A site that mixes charged side chains with small residues and exposed aromatic rings poses an awkward chemical problem. A binder has to cover the greasy parts while finding a partner for each polar group it takes away from water. Here the site belongs to a bacterial proteinase inhibitor I42 chagasin domain-containing protein, and the binder is a nanobody. All structures and outcomes below are computed, and none has been measured.

The target, possibly one domain of the full protein: MDNATHHFEQSHFGTLHEVGLYDEVSIELLEYATAGFRWEITYESPEAVEVIDSEYVPPESDAAGAAGLRRFRLRLVREGHVRLALQMICPFRKDDPPAASGTIELQVRP

The starting nanobody: QVQLQESGGGLVQAGGSLRLSCAASGNISSIDAIGWYRQAPGKEREFVAGILYGVTIYADSVKGRFTISRDNAKNTVYLQMNSLKPEDTAVYYCAARVQIGAKEYWGQGTQVTVSS

Structure prediction before any mutation:
């Protein structure tokens, strides 16, 4: 399989990208877990996306407010338009406004 | 699947203390957030205290009185409740969230009654 891996970060929020069927998507985001926040991803078409994993790499510093790195890894398993919605929320208070949010849009081609 | 079992509830006088326990079993390696909620009669369920990646988070109404802690060897989360008030009377629920899929798992609850 000669599938590609596409790398995204917060600077790619609000953008549209062409990708191939069965390609991987890696999304790397700063996460303020020390302040009680976690990135969550939701899918308009969850059947189009296979979630490979979600990894959190803590910051090397224990200073208050230091950010770690959140990596989502996904595989695209259905062609068409896929909208990834991302929110950094406190999981215990899901009704509170997110600390950050954005979208990444993908056009998945055969 | 994750199973959660609460224990340690009961009847206590105002100003007293209780310690609640929440034992987790099953596919526990996927849990990244675990904590306590409570529901008093006729009220909505509300957040009490939680742990996310080692960070403790408290509702304002319990700060300074309640302490959440975790024993990773026993896969158990504790809620130490001090200086209890009649307003703390509720069914207390342990809840856990997994990192992928945002699934939530809930225990069956344990009653805490604080008499004046």
């Amino acid at each position: 399989m000669d599938n590609a891996t596409h790398h995204f970060e917060q600077s790619h929020f609000g953008t549209l990208h062409e990708v191939g069927l069965y390609d991987e998507v890696s999304i790397e985001l700063l996460e303020y877990a020390t302040a009680g926040f976690r990135w969550e991803i939701t899918y308009e078409s969850p059947e189009a996306v296979e979630v490979i994993d979600s990894e959190y790499v803590p910051p090397e510093s224990d200073a208050a407010g230091a950010a770690g790195l959140r990596r989502f890894r996904l595989r695209l398993v259905r062609e068409g338009h896929v909208r990834l919605a991302l929110q950094m929320i406190c999981p215990f208070r899901k009704d509170d406004p997110p600390a950050a949010s954005g979208t990444i849009e993908l056009q998945v081609r055969p | 699947q994750v199973q959660l079992q609460e224990s340690g509830g009961g009847l206590v006088q105002a100003g007293g203390s209780l310690r609640l326990s929440c034992a987790a079993s099953g596919n526990i390696s996927s849990i990244d957030a675990i904590g306590w909620y409570r529901q008093a009669p006729g009220k909505e369920r509300e957040f009490v205290a939680g742990i996310l990646y080692g960070v403790t988070i408290y509702a304002d109404s319990v700060k300074g009185r309640f302490t959440i802690s975790r024993d990773n060897a026993k896969n158990t989360v504790y809620l130490q409740m001090n200086s209890l008030k009649p307003e703390d009377t509720a069914v207390y629920y342990c809840a856990a969230r997994v990192q992928i899929g945002a699934k939530e798992y809930w225990g069956q609850g344990t009653q805490v009654t604080v008499s004046s």

Numbering is sequential along each chain, and swaps always refer to the binder. Each design is built on the best one so far, the reference, and compared with it. The first reference is the starting nanobody, which has no reliable modelled position on the target.

The first design, I34Y/G50F/Q99N, changes all three CDR loops, and predicted binding is reduced. Neither it nor the reference docks convincingly, so there are no trustworthy contacts to explain why.

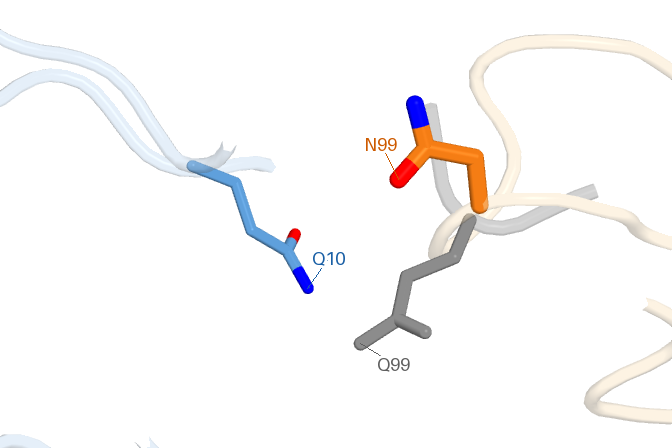
Q99N near target Q10, with the old binder laid onto the new pose; in close-ups, old side chains are gray, new ones orange and target residues blue. Throughout, dashed lines are the polar contacts of just the one model drawn; the discussion ignores those that don't recur across predictions.

With I51P in CDR2, the modelled interaction gets weaker. Proline restricts the backbone and removes a hydrogen-bond donor, which may disturb the loop, but the placement remains too uncertain to tell.

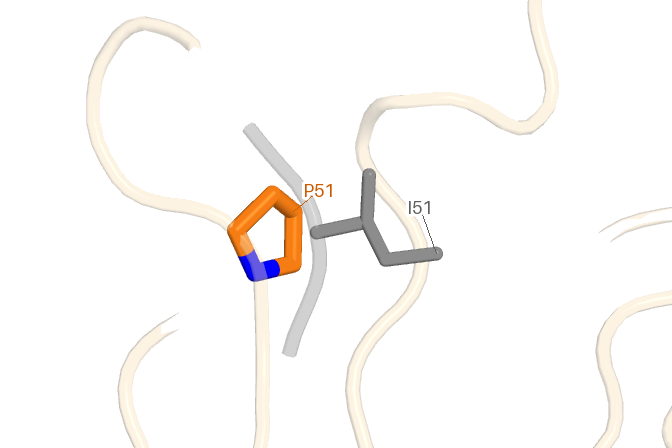
I51P, with the old binder laid onto the new pose and no target residue near enough to draw.

L52S, also in CDR2, leaves predicted binding essentially unchanged. The model does now settle on a position, with the serine hydrogen bonding to target R38 and resting against target F92. Plausible contacts alone do not make a better design, and the swap is not kept.

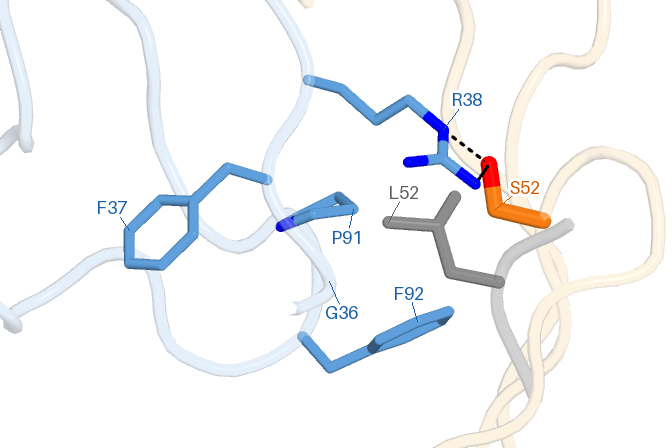
L52S beside target R38, P91 and F92.

D32G/G50P is predicted to weaken binding. It removes a charge from CDR1 and stiffens CDR2, but with no dependable docking before or after, the cause stays open.

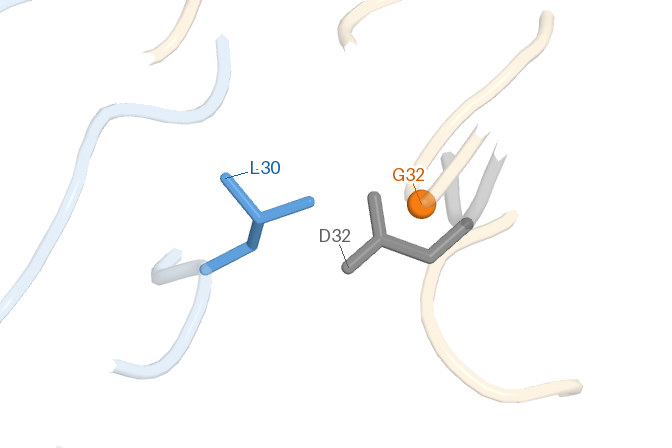
D32G near target L30, with the old binder laid onto the new pose.

For V55Y in CDR2, predicted affinity rises sharply. The nanobody now has a defined position, with the tyrosine lying against target A33 and T34. These small helical residues probably leave room for a broad ring to cover surface that valine cannot reach. This design becomes the reference.

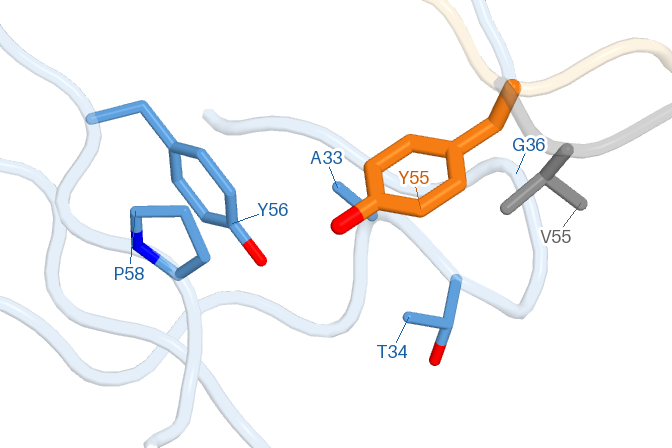
V55Y with target A33, T34 and Y56.

Next comes Y55F/I57F/Q99T, and predicted binding is reduced. The nanobody docks differently: residue 55 leaves target A33 and T34, and residue 57 leaves target G36 and F92. In CDR3, Q99 had hydrogen bonded to target S54 and R70 and to the backbone of target W39 and I41, whereas threonine lies against target L30. With so much moving, no single swap can be blamed.

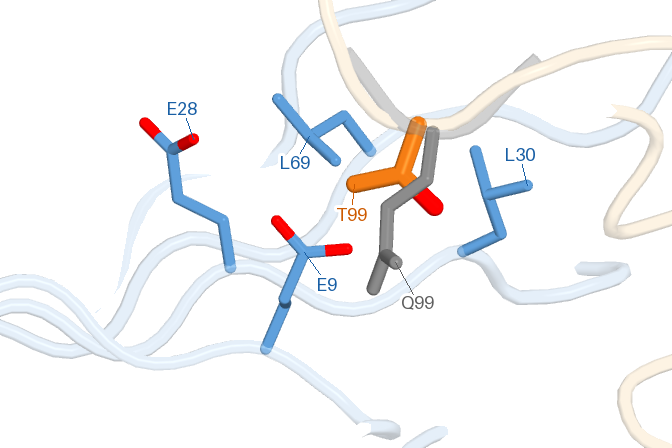
Q99T near target E28, L30 and L69, with the old binder laid onto the new pose.

D32N in CDR1 makes the modelled interaction weaker. The aspartate formed a salt bridge with target R38, while the asparagine ends up at target L30 in a different docking arrangement. The two side chains are nearly the same size, which suggests that the negative charge helps hold the nanobody in place.

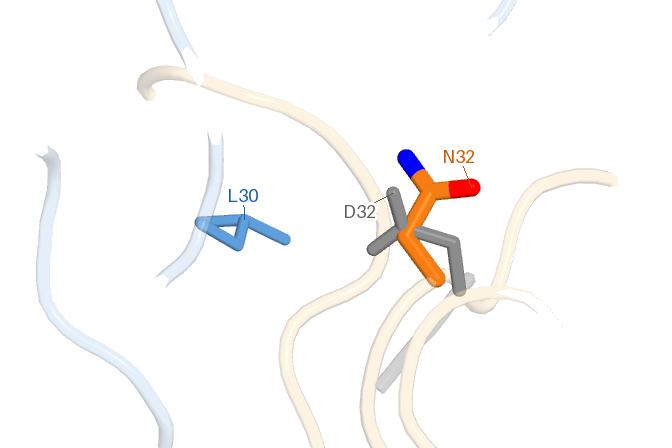
D32N beside target L30, with the old binder laid onto the new pose.

Q99S/E104Y, both in CDR3, is predicted to strengthen binding. Serine gives up the glutamine's hydrogen bonds and only grazes target R38. Tyrosine keeps the glutamate's contact with target K94 and adds a hydrogen bond to the backbone of target P91. Elsewhere, binder Y55 reaches target Y56 and binder I57 reaches target A35, so the gain may lie partly in how CDR2 settles. Both swaps enter the reference.

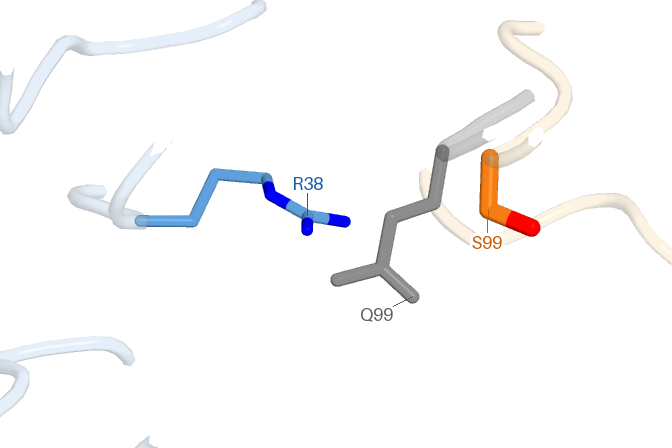
Q99S near target R38, with the old binder laid onto the new pose.

With G54R in CDR2, predicted binding is improved. Glycine made no consistent contact, but arginine lies along target P58 and forms a salt bridge with target D62. Its long, positively tipped side chain seems well suited to reaching this acidic loop. Binder Y53 also switches its hydrogen bond from target R38 to E31. R54 is carried forward.

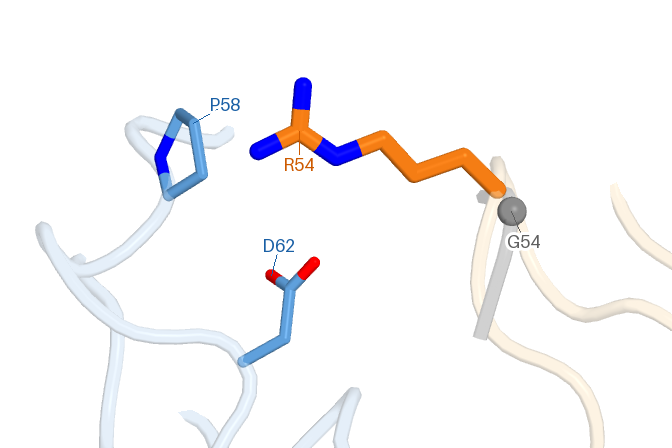
G54R with target P58 and D62.

Y55V restores the original valine, and predicted affinity falls steeply. The tyrosine had covered target A33, T34 and Y56 and hydrogen bonded to the last of these. Without it, the nanobody loses its defined position even with R54 present, supporting the idea that this ring is an anchor.

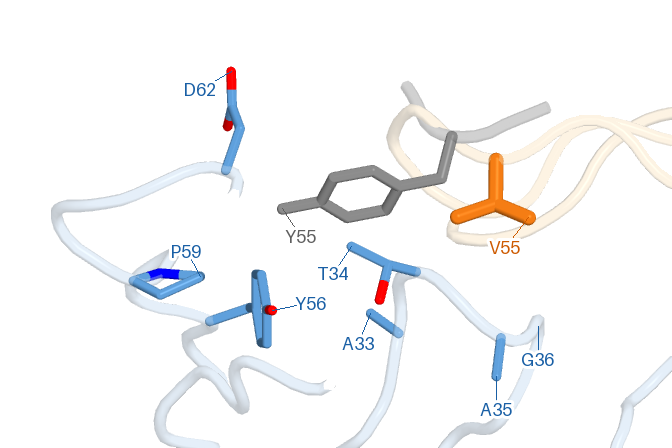
Y55V among target A33, T34, Y56 and D62.

Under Y53K/Y58W/S99G, the modelled interaction gets much weaker. No reliable docking survives. Binder Y58 and S99 had no lasting contacts, while Y53 hydrogen bonded to target E31 and R70 and lay against target A33 and Y56. That makes Y53K the natural suspect, since a hydroxyl can serve both an acid and a base while lysine would repel R70. The three swaps are not separated, however.

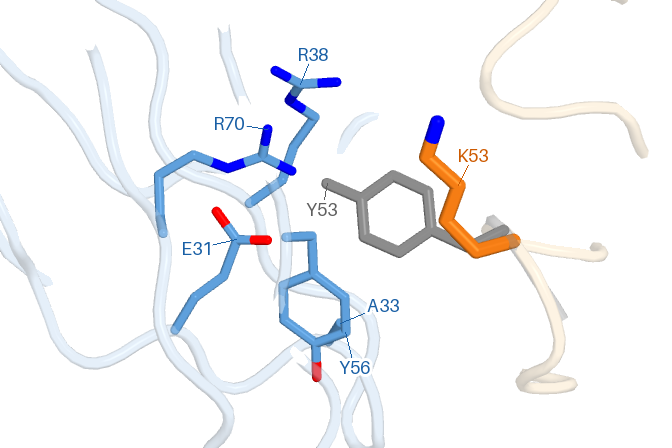
Y53K near target E31, Y56 and R70, with the variant laid onto the earlier design's pose.

Y55A/Y104D is predicted to weaken binding greatly. Alanine retains only target T34 from the patch that tyrosine covered. Aspartate loses the contacts with target P91 and K94, perhaps because it is too short to reach them. Either swap could contribute, though the result fits the earlier cost of shrinking residue 55.

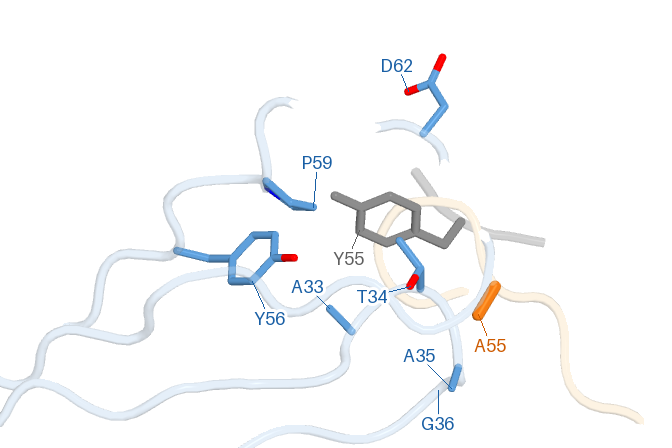
Y55A beside target A33, T34 and Y56.

For I57F/S99H/Y104E, predicted affinity rises. Phenylalanine keeps the isoleucine's contacts with target A35, G36 and F92 and adds T34. Histidine, where serine had little to touch, fits against target R38, E40 and F72, hydrogen bonds to target S54 and R70, and pairs backbone to backbone with target I41. Glutamate gives up the bond to target P91 but forms a salt bridge with K94.

The three swaps share the credit and all join the reference. I57F also appeared in a design with reduced predicted binding, a reminder that a group's outcome says little about each member.

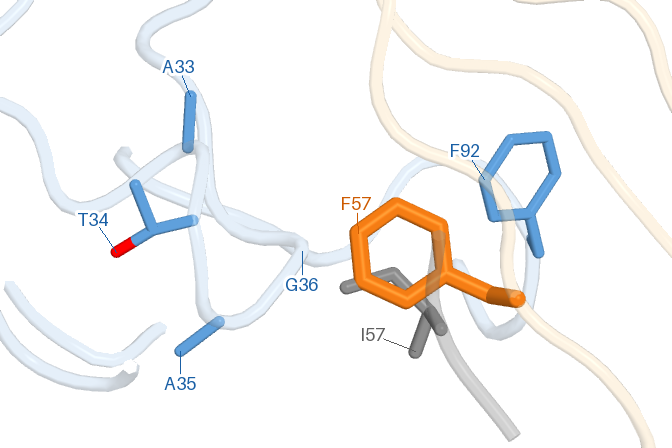
I57F with target T34, A35, G36 and F92.

With Y55A/F57L, predicted binding is heavily reduced. Residue 55 keeps only target T34, losing a hydrogen bond that had gone to target D62, and residue 57 keeps only target G36. The nanobody shifts, and binder H99 loses its backbone pairing with target I41. Removing both CDR2 rings seems to unsettle CDR3 as well.

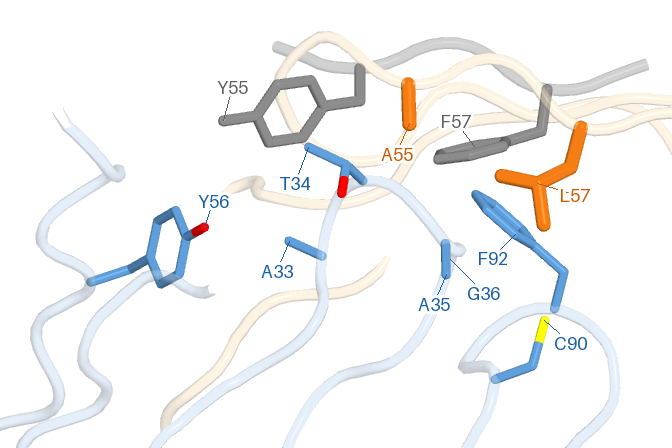
F57L and Y55A near target T34, G36, Y56 and F92.

I34V/V98D/H99S leaves predicted affinity about where it was. Binder residues 34 and 98 only brush the target before and after. Serine loses the contacts with target S54 and F72 but preserves the backbone pairing with I41 and the hydrogen bond to R70, while binder D32 gains a salt bridge to target R70. Histidine thus appears replaceable in this setting. The reference stays as it is.

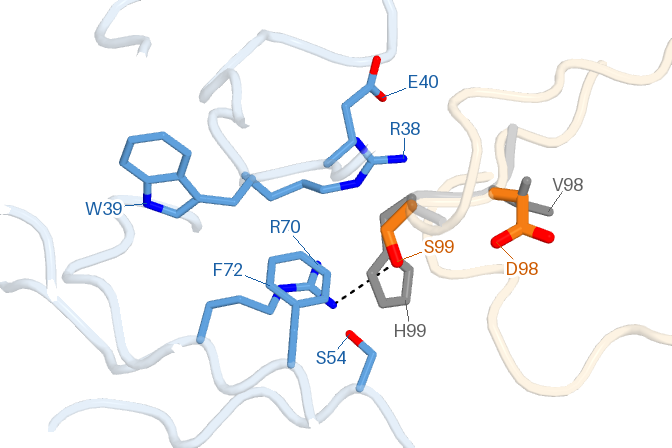
H99S and V98D near target R38, E40, S54 and R70.

With I34V/H99S/G101I, the modelled interaction gets weaker. Serine again pairs with the backbone of target I41, but CDR3 residue 101 loses its own backbone bond to I41, and the isoleucine makes only glancing contact. Since the other two swaps were tolerated alongside V98D, G101I is the likely cause. Glycine may permit a close approach that a branched side chain prevents.

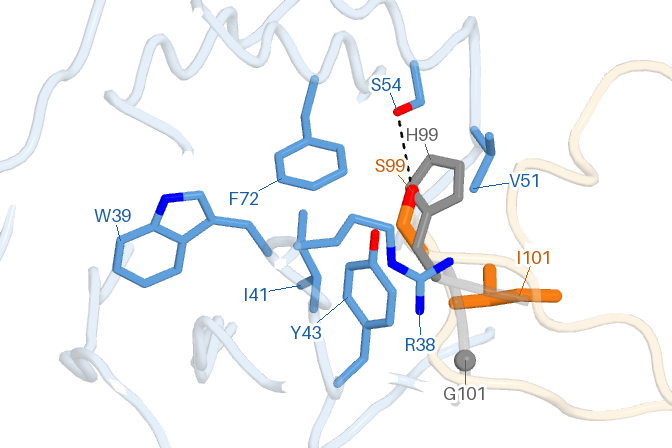
H99S and G101I near target R38, I41, Y43 and V51.

G50Y, at the base of CDR2, sends predicted affinity sharply down. The glycine sat just within reach of target F92, and with tyrosine the nanobody has no dependable position. There is probably too little room here, which also fits the weaker predictions for the designs carrying G50F and G50P.

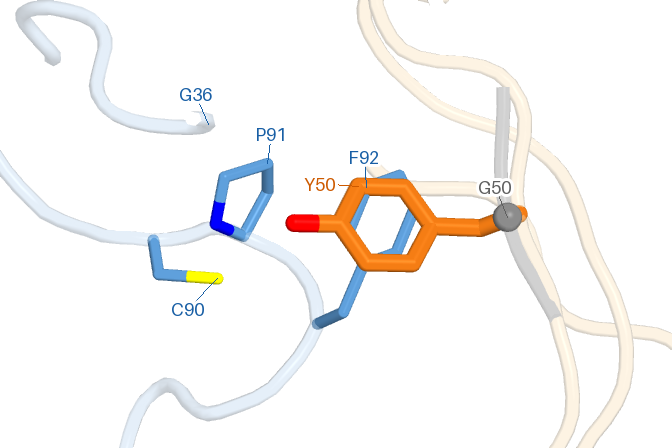
G50Y near target P91 and F92, with the variant laid onto the earlier design's pose.

A102F in CDR3 is predicted to weaken binding. The ring presses against target E40 and T42, which alanine only skimmed, but binder I100 loses target F72 and binder E104 loses target K94. The added bulk appears to cost better contacts on either side.

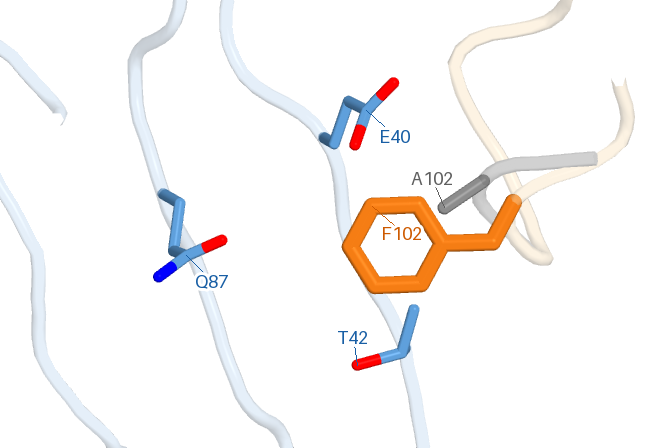
A102F beside target E40, T42 and Q87.

The best design overall is the reference that I57F/S99H/Y104E produced. With position 104 back at glutamate, it differs from the start by G54R/V55Y/I57F/Q99H. Its predicted binding is far stronger, and its interface is modelled with confidence.

Its sequence: QVQLQESGGGLVQAGGSLRLSCAASGNISSIDAIGWYRQAPGKEREFVAGILYRYTFYADSVKGRFTISRDNAKNTVYLQMNSLKPEDTAVYYCAARVHIGAKEYWGQGTQVTVSS

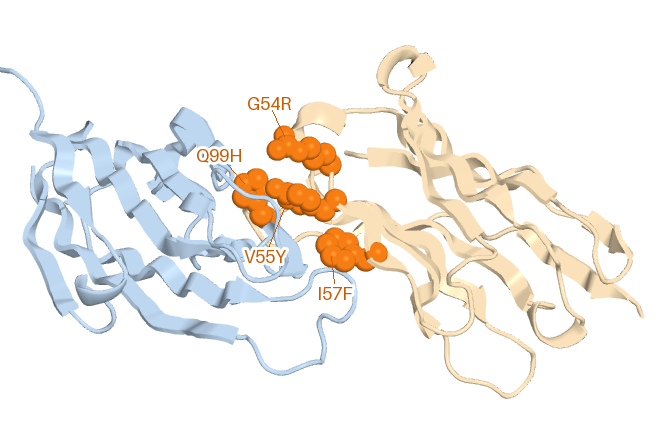
The final complex, with the target pale blue, the binder pale orange and side chains that differ from the start as orange spheres.

The predictions favor a binder that lays aromatic CDR2 side chains over the target's A33 to G36 stretch. The clearest case is tyrosine at binder position 55, which also reaches target Y56 and D62. Tyrosine at 53, bridging target E31 and R70, and phenylalanine at 57, extending to target F92, complete the patch, though neither was changed alone. Around it, the models favor complementary charges: binder D32 for target R38 and binder R54 for target D62. Binder R97 pairs with target E40, and binder E104 with target K94, although tyrosine also serves at 104.

In CDR3, the favored arrangement pairs the backbone of binder residues 99 and 101 with target I41, with a polar side chain such as histidine or serine at 99 and the hydrophobic I100 against target V51 and F72. The predictions argue against shrinking binder residue 55, neutralizing 32, or adding bulk at 50, 102 and probably 101. Large rings are favored where the target leaves room for them, and small residues where the two chains need to come close.